The target is a cupin domain-containing protein from Bacteroidota, possibly represented here by a single domain. The site on it consists of several β-strands and their adjoining loops, with hydrophobic and aromatic side chains set among charged ones. The binder is a nanobody, numbered sequentially along its chain rather than by an antibody convention. All structures and outcomes below are computed, and none has been confirmed by experiment.

Target sequence: MNIAKEITFNVDKPFVLPIRKTETVHIFALGLLKEQIFAKHKTQIPALLVVLQGSILFRINSEEIRLAALDTYQIPIDTEHDVTGLDEENIFMITKEKA

Starting nanobody: QVQLQESGGGLVQAGGSLRLSCAASGRTEDIFAMGWFRQAPGKEREFVATINFSFNVTYYTDSVKGRFTISRDNAKNTVYLQMNSLKPDDTAVYYCAARVRIEDPDYPGGGEIYWGQGTQVTVSS

Predicted starting complex, target first:
């Protein structure tokens, strides 16, 4: 599977590409157009964010962090965050793992 | 469901100003962003400006930076687009958009977009 070939960018909503889900692991990729938002949320499972293409604005705890391709960020549990696409077409991957 | 009502379009001379308004009604509690897109004849709809309600942050397409200002009435789900120093290239139908949260336990940050009917802005030289 090639993630970039499987993602269809659409103005209507972020594109979610499931990759793997087990009892302990949940991996998916997201496609965001410029200015598209993966809305504010939090989770009880620690997550690793990896940018695969383009760049994103990651907001957490009133801070803004620009992440470009191959940047990573470890998202803590129970902490509100959102993501905004900055380039024309952006892809990032989320890995959630239960302890 | 969300309904959007635009107003404030019209004919204006180059260098002039217009203010667009968009009022949201229906299930507005799930709106997390609102914004404006535009479509000129023979062109695809393009992004103009957005405001993210969660962090109250604004974004603009490059061609309108410094001339257009998006703002929000905090007491209501109404957004405004103040358009100053208008140019003939700004001529388009302007669409209000609202991004509404989708409930999904596996992908909690998802949303979908709702569109207004559009309001015509015409800038004469």
């Amino acid at each position: 599977m090639n993630i970039a070939k499987e993602i269809t960018f659409n103005v209507d909503k972020p594109f979610v590409l499931p990759i793997r889900k087990t009892e302990t692991v949940h991996i998916f990729a997201l496609g965001l157009l410029k200015e598209q938002i993966f809305a504010k949320h939090k989770t009880q499972i620690p997550a690793l964010l990896v940018v695969l293409q383009g760049s994103i604005l990651f907001r957490i705890n009133s801070e803004e962090i620009r992440l470009a391709a191959l940047d990573t960020y470890q998202i803590p549990i129970d902490t509100e965050h959102d993501v905004t696409g900055l380039d024309e077409e952006n892809i990032f991957m989320i890995t959630k793992e239960k302890a | 469901q969300v309904q959007l009502q635009e107003s404030g379009g019209g004919l204006v001379q180059a260098g002039g100003s217009l203010r667009l308004s968009c009022a949201a009604s229906g299930r507005t509690e799930d709106i997390f962003a609102m914004g404006w897109f535009r479509q000129a004849p023979g062109k695809e709809r393009e992004f103009v400006a957005t405001i993210n309600f969660s962090f109250n942050v604004t974004y603009y397409t490059d061609s309108v930076k410094g001339r257009f200002t998006i703002s929000r009435d905090n007491a209501k789900n109404t957004v405004y687009l103040q358009m100053n120093s208008l140019k003939p290239d700004d001529t388009a139908v302007y669409y209000c958009a609202a991004r509404v949260r989708i409930e999904d336990p596996d992908y909690p940050g998802g949303g979908e977009i709702y569109w207004g009917q559009g309001t015509q802005v015409t800038v004469s030289s």

In the starting model, the binder's CDR1 rests on target I37 and A39, while CDR2 lies against target K40, R59 and D82. CDR3 reaches from target D12 across V16, H26 and F28 to H41. Each mutant is made from the best design so far, called the incumbent, and compared with it.

The first mutant combines Y59R in CDR2 with E112S in CDR3. Once these replacements are made, the binder is predicted to grip the target more tightly than the starting design does. Binder Y59 packs against target E35, R59 and T84 and hydrogen-bonds to that arginine. The new binder R59 forms a salt bridge with target E35, although it also sits near the like charge of target R59. Binder position 112 only grazes target D12 and K13, before and after. The salt bridge is a plausible source of the gain, but neither replacement is tested alone. Both are carried forward.

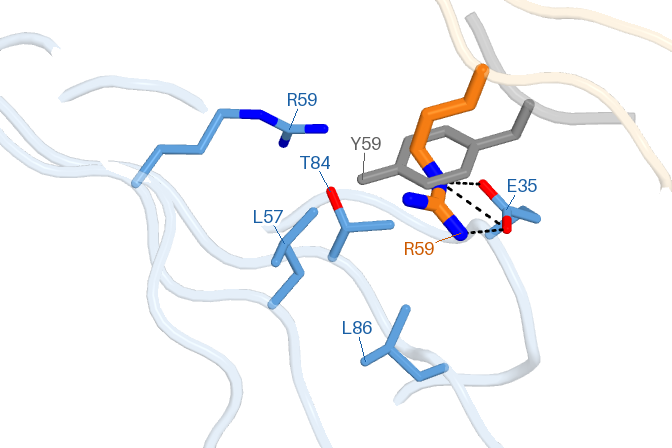
Y59R beside target E35, R59 and T84, with the old side chain in gray, the new one in orange and target residues in blue. These views use one predicted model apiece and draw its polar contacts as dashes; the text goes by what most predictions agree on, which may be fewer bonds.

For F32Y in CDR1 together with G109W in CDR3, the predicted binding verdict is strongly unfavorable. In the incumbent, F32 packs on target I37 and A39, and the backbone of G109 hydrogen-bonds to that of target A39. The mutant has no reliable modelled placement. Either the added hydroxyl or the bulky indole could be responsible.

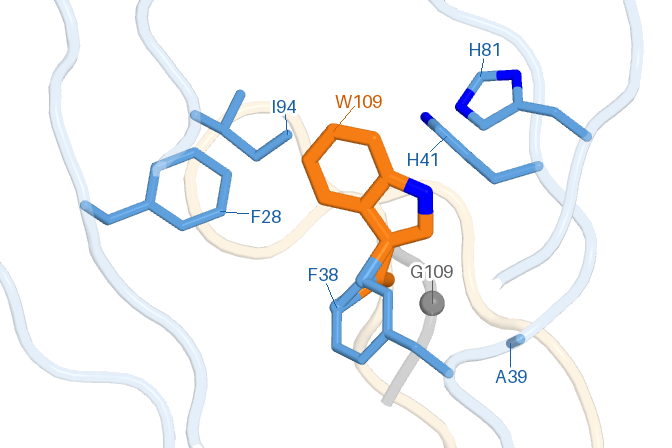
G109W among target F38, A39 and H41.

The mutant carrying Y107F and I113L, both in CDR3, is expected to bind much less tightly than the incumbent. Binder Y107 lies on target V16, H26 and F28, while I113 packs against target D12 and shares a backbone hydrogen bond with it. Both replacements look conservative, yet the complex can no longer be modelled with confidence. This pair alone cannot show which matters.

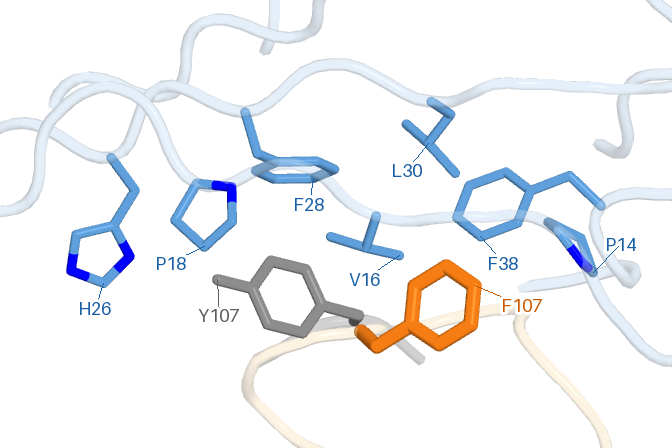
Y107F near target V16, H26 and F28.

With V57I in CDR2, the predicted grip becomes far looser. Valine and isoleucine both pack against target R59, so the contacts do not explain so large a loss from a little extra bulk.

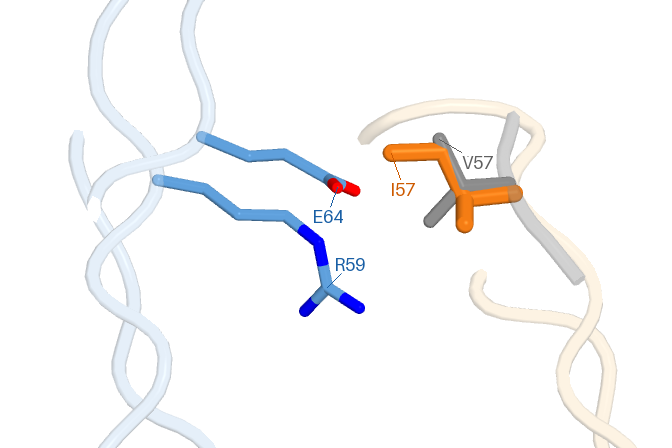
V57I beside target R59 and E64.

Looking at R101N in CDR3, the computed verdict is again strongly unfavorable. The arginine hydrogen-bonds to the backbone of target K40, and the mutant finds no convincing position on the target. Asparagine is shorter and uncharged, so reach or charge may matter here.

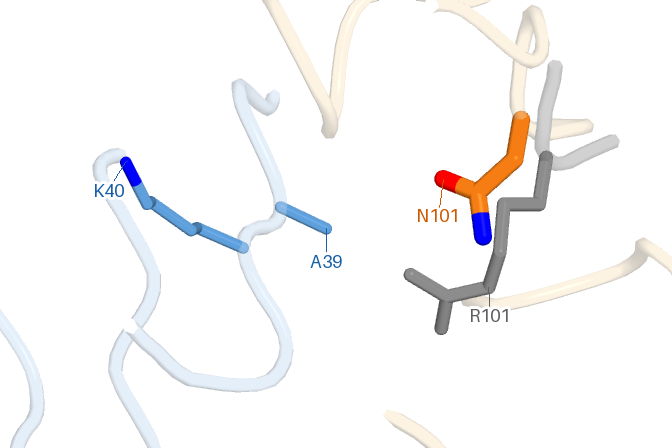
R101N near target A39 and K40.

The A33Y mutant, altered in CDR1, should bind far less tightly, according to the prediction. Alanine only brushes target I37, and with tyrosine the binding arrangement becomes uncertain. A slight contact need not mean spare room, and the ring may crowd the interface or the binder's own loops.

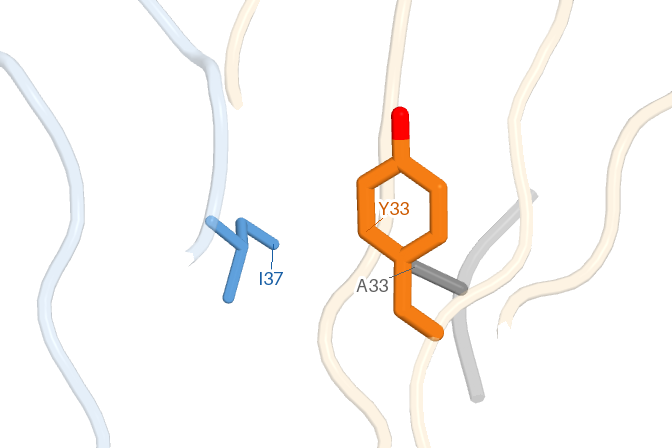
A33Y next to target I37.

Once S112G is made in CDR3, the binder is expected to hold the target much more loosely. Serine makes only marginal contact with target D12 and K13, which does not explain why the model loses confidence in the complex. Glycine may make the loop too flexible.

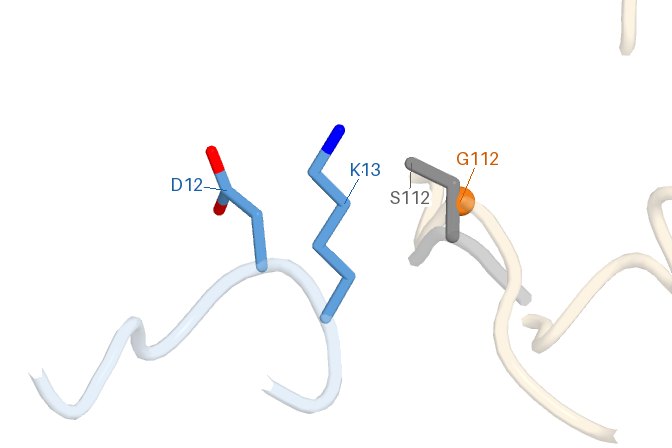
S112G, laid onto the earlier design's pose, near target D12 and K13.

For D106P, also in CDR3, the modelled effect on binding is strongly unfavorable. The aspartate forms a salt bridge with target K21, whereas the proline mutant has no dependable pose. Proline both removes the charge and restricts the backbone, and either could account for the result.

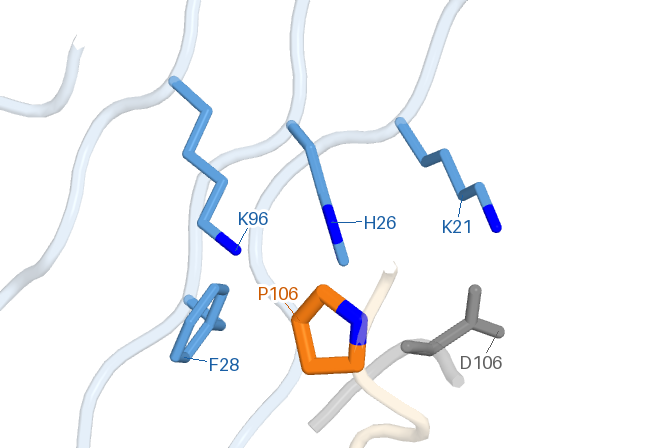
D106P near target K21, H26 and K96.

The N52H mutant, changed in CDR2, is predicted to bind much more weakly than the incumbent. Asparagine hydrogen-bonds to target D82. Histidine can also donate a hydrogen bond, but this mutant cannot be placed reliably, suggesting that the size and geometry of the donor count.

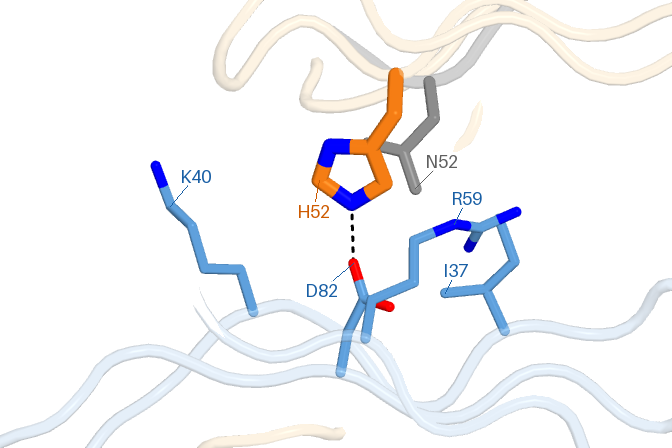
N52H among target I37, K40 and D82.

Once F55W is made in CDR2, the binder is predicted to grip more tightly than the incumbent does. Phenylalanine packs on target K40, R59, H81 and D82. Tryptophan keeps these contacts, extends to target E80 and hydrogen-bonds to D82. The indole probably suits this patch because it offers both a broad face for long side chains to lie against and an NH donor. The gain comes even though binder R101 loses its bond to target K40 in this model, so that bond alone is unlikely to explain R101N. F55W joins the incumbent.

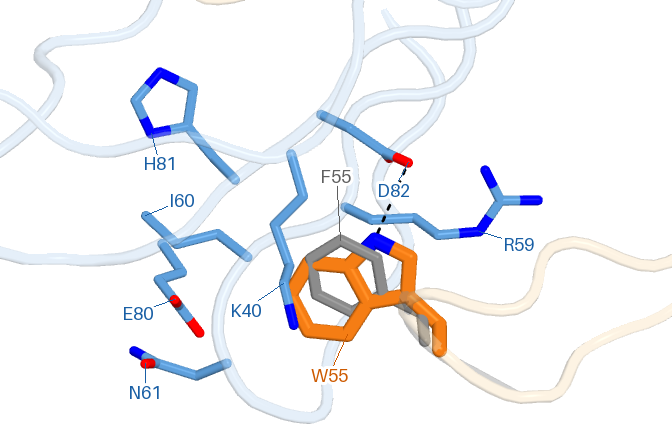
F55W against target K40, R59, E80, H81 and D82.

Looking at Y107K, the predicted verdict is strongly unfavorable. The tyrosine ring covers target V16, H26 and F28, and with lysine no credible complex emerges. A flexible, charged chain is presumably a poor match for this largely hydrophobic and aromatic surface.

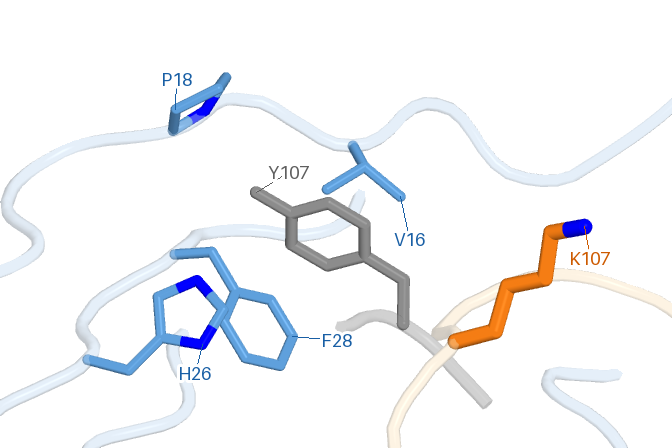
Y107K near target V16, P18, H26 and F28.

The I113L mutant, this time with no accompanying replacement, is expected to bind about as well as the incumbent. Leucine preserves the packing and backbone hydrogen bond with target D12 and also touches target V11. The incumbent keeps isoleucine. This tolerance points to Y107F as the likelier cause of the earlier paired loss, and so to a role for the tyrosine hydroxyl, although the background now includes W55.

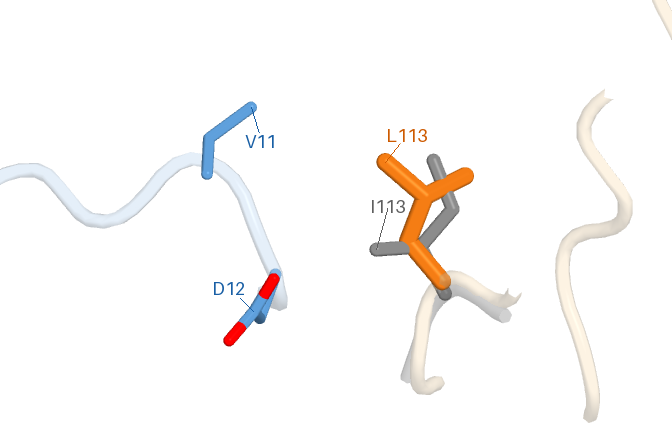
I113L beside target V11 and D12.

With G109V, the binder is predicted to grip more loosely. Valine retains the backbone hydrogen bond to target A39 and adds packing there. Binder R101 regains its bond to target K40, and binder Y107 gains packing on target P18 and a hydrogen bond to H26. These added contacts do not explain a loss. Glycine may permit a loop shape or a close approach that a side chain strains.

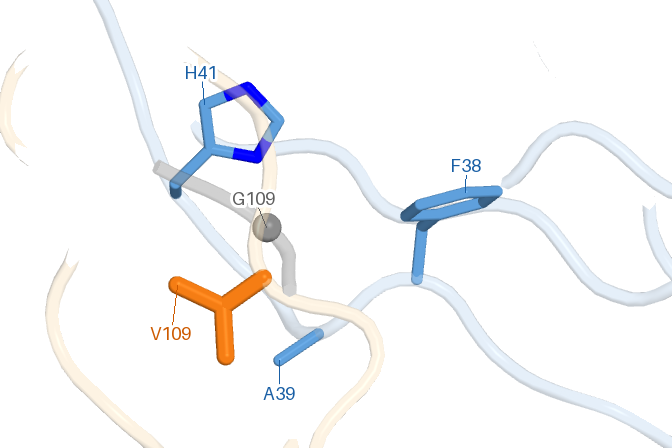
G109V beside target F38, A39 and H41.

For F32G in CDR1 combined with P108I in CDR3, the computed verdict is strongly unfavorable. The pair removes the ring that rests on target I37 and A39 and the proline that packs on target H41, leaving the pose unresolved. Lost packing and looser loops are both plausible causes, and the replacements cannot be judged separately.

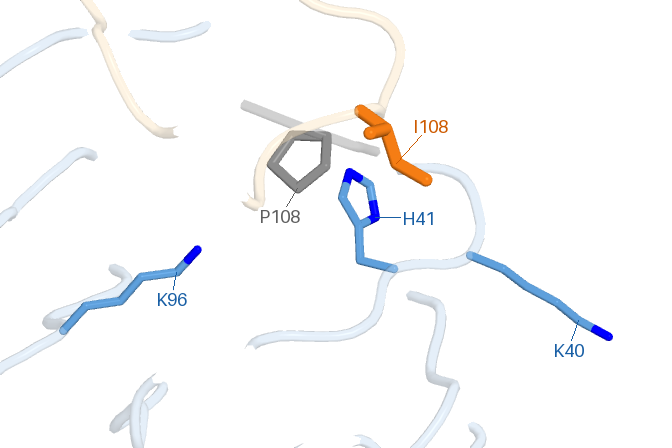
P108I near target K40, H41 and K96.

The W55T mutant is expected to bind far less tightly than the incumbent. Threonine is too small to reproduce the indole's spread over target K40, R59 and E80 through D82, and no trustworthy pose results. Together with F55W, this suggests that the position rewards a large aromatic surface.

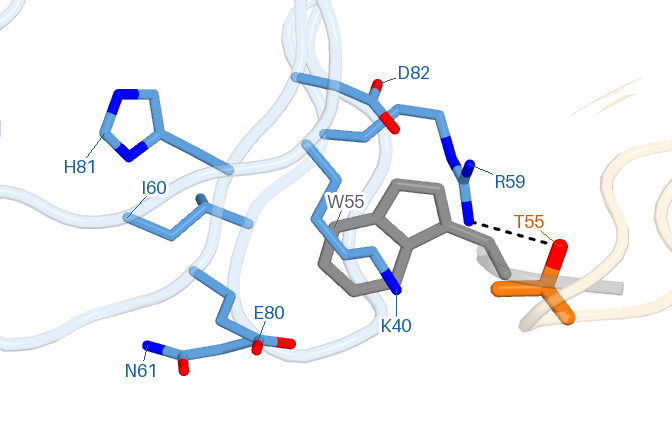
W55T near target K40, R59, E80 and D82.

Once S54Q is made in CDR2, the predicted hold on the target loosens. Serine packs on target K40 and hydrogen-bonds to it through the binder's backbone. Glutamine keeps both interactions and adds a bond to the lysine's backbone, while binder R59 no longer sits close to target R59. Nothing in these changes accounts for the loss, though the longer side chain may be harder to accommodate.

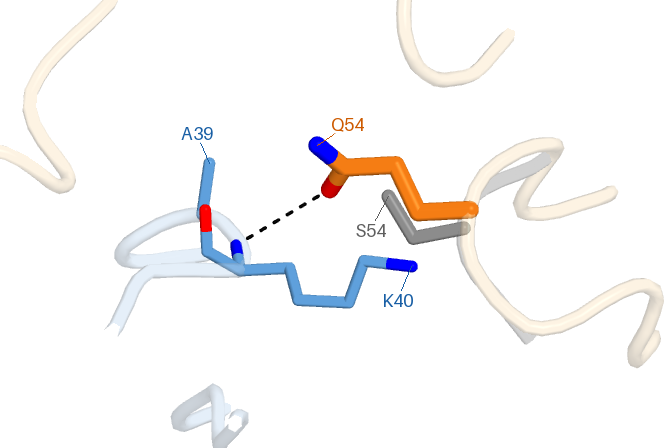
S54Q beside target A39 and K40.

Looking at S54F, the predicted verdict is strongly unfavorable. A rigid ring replaces the small residue against target K40, and the model no longer settles on a complex. Glutamine and phenylalanine together suggest that space here is limited.

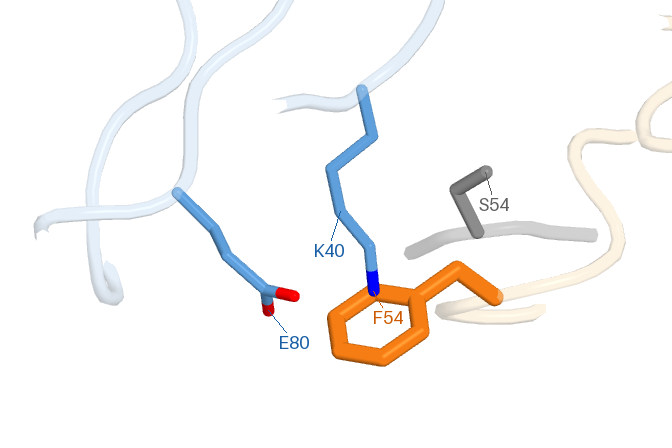
S54F, laid onto the earlier design's pose, near target K40 and E80.

The R99Y mutant, altered in CDR3, should bind more tightly than the incumbent, by prediction. Both residues hydrogen-bond to the backbone of target E35 and pack on target I37. Elsewhere, binder I113 gains contact with target Q36, and framework W115 gains a hydrogen bond to target D12. Tyrosine may fill the same role with a more rigid, less polar surface against I37, letting nearby residues settle closer. R99Y is carried forward.

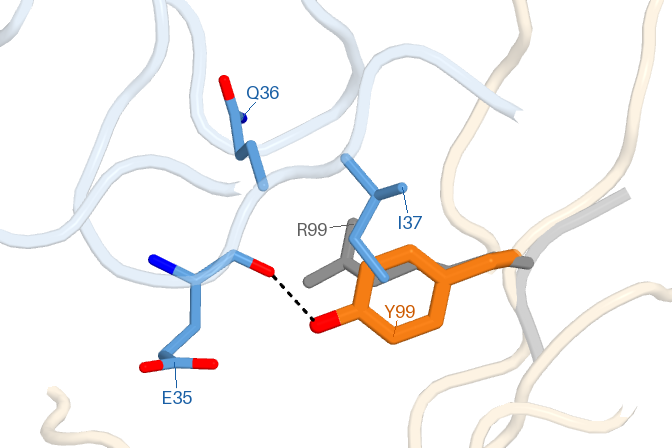
R99Y against target E35, Q36 and I37.

With G109L, the binder is predicted to grip far more loosely than the incumbent does. Leucine packs on target H41, but the backbone hydrogen bond to target A39 disappears. So does the packing of binder D106 on target H26, P108 on H41 and I113 on Q36. The side chain appears to displace the loop, consistent with the smaller loss for valine and the result for the pair containing tryptophan.

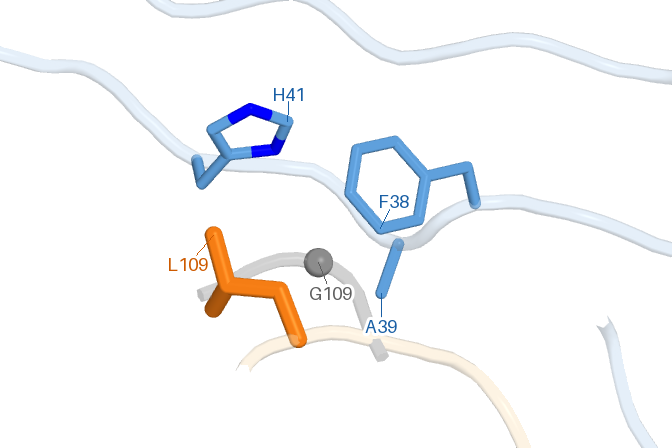
G109L beside target F38, A39 and H41.

The best design overall therefore carries F55W, Y59R, R99Y and E112S. Its interface is modelled with confidence, and it is predicted to bind far better than the starting nanobody.

Final nanobody: QVQLQESGGGLVQAGGSLRLSCAASGRTEDIFAMGWFRQAPGKEREFVATINFSWNVTRYTDSVKGRFTISRDNAKNTVYLQMNSLKPDDTAVYYCAAYVRIEDPDYPGGGSIYWGQGTQVTVSS

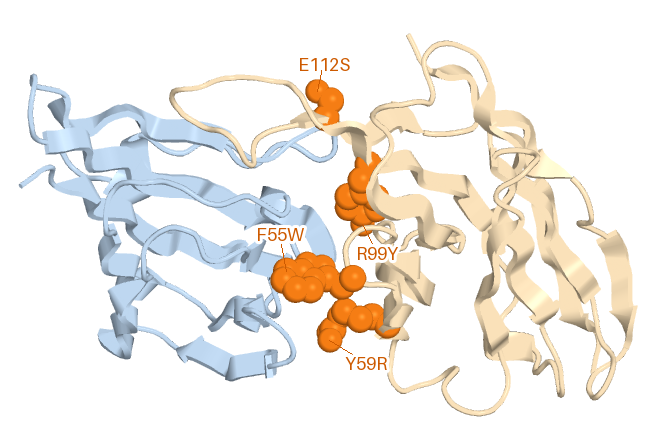
The whole final complex, with the target in pale blue, the binder in pale orange and the side chains that differ from the start as orange spheres.

The predictions favor a binder with aromatic side chains at the main packing positions: tryptophan at 55 over target K40, R59 and E80 through D82, tyrosine at 99 against target I37, and tyrosine at 107 on target V16, H26 and F28. Around them, the favored design pairs binder N52 with target D82, D106 with target K21 and R59 with target E35, the last introduced only alongside S112. It also retains R101, and the packing of F32 and P108, which are changed only in pairs.

Backbone hydrogen bonds from binder positions 109 and 113 to target A39 and D12 complete the interface. Position 113 accepts isoleucine or leucine, whereas 109 does best as glycine. The models disfavor added bulk at binder positions 33, 52, 54, 57 and 109, a small residue at 55, lysine at 107, proline at 106 and glycine at 112. On this target, extra contacts alone are a poor guide, and the predicted gains come with replacements that keep the existing pose while better matching its chemistry.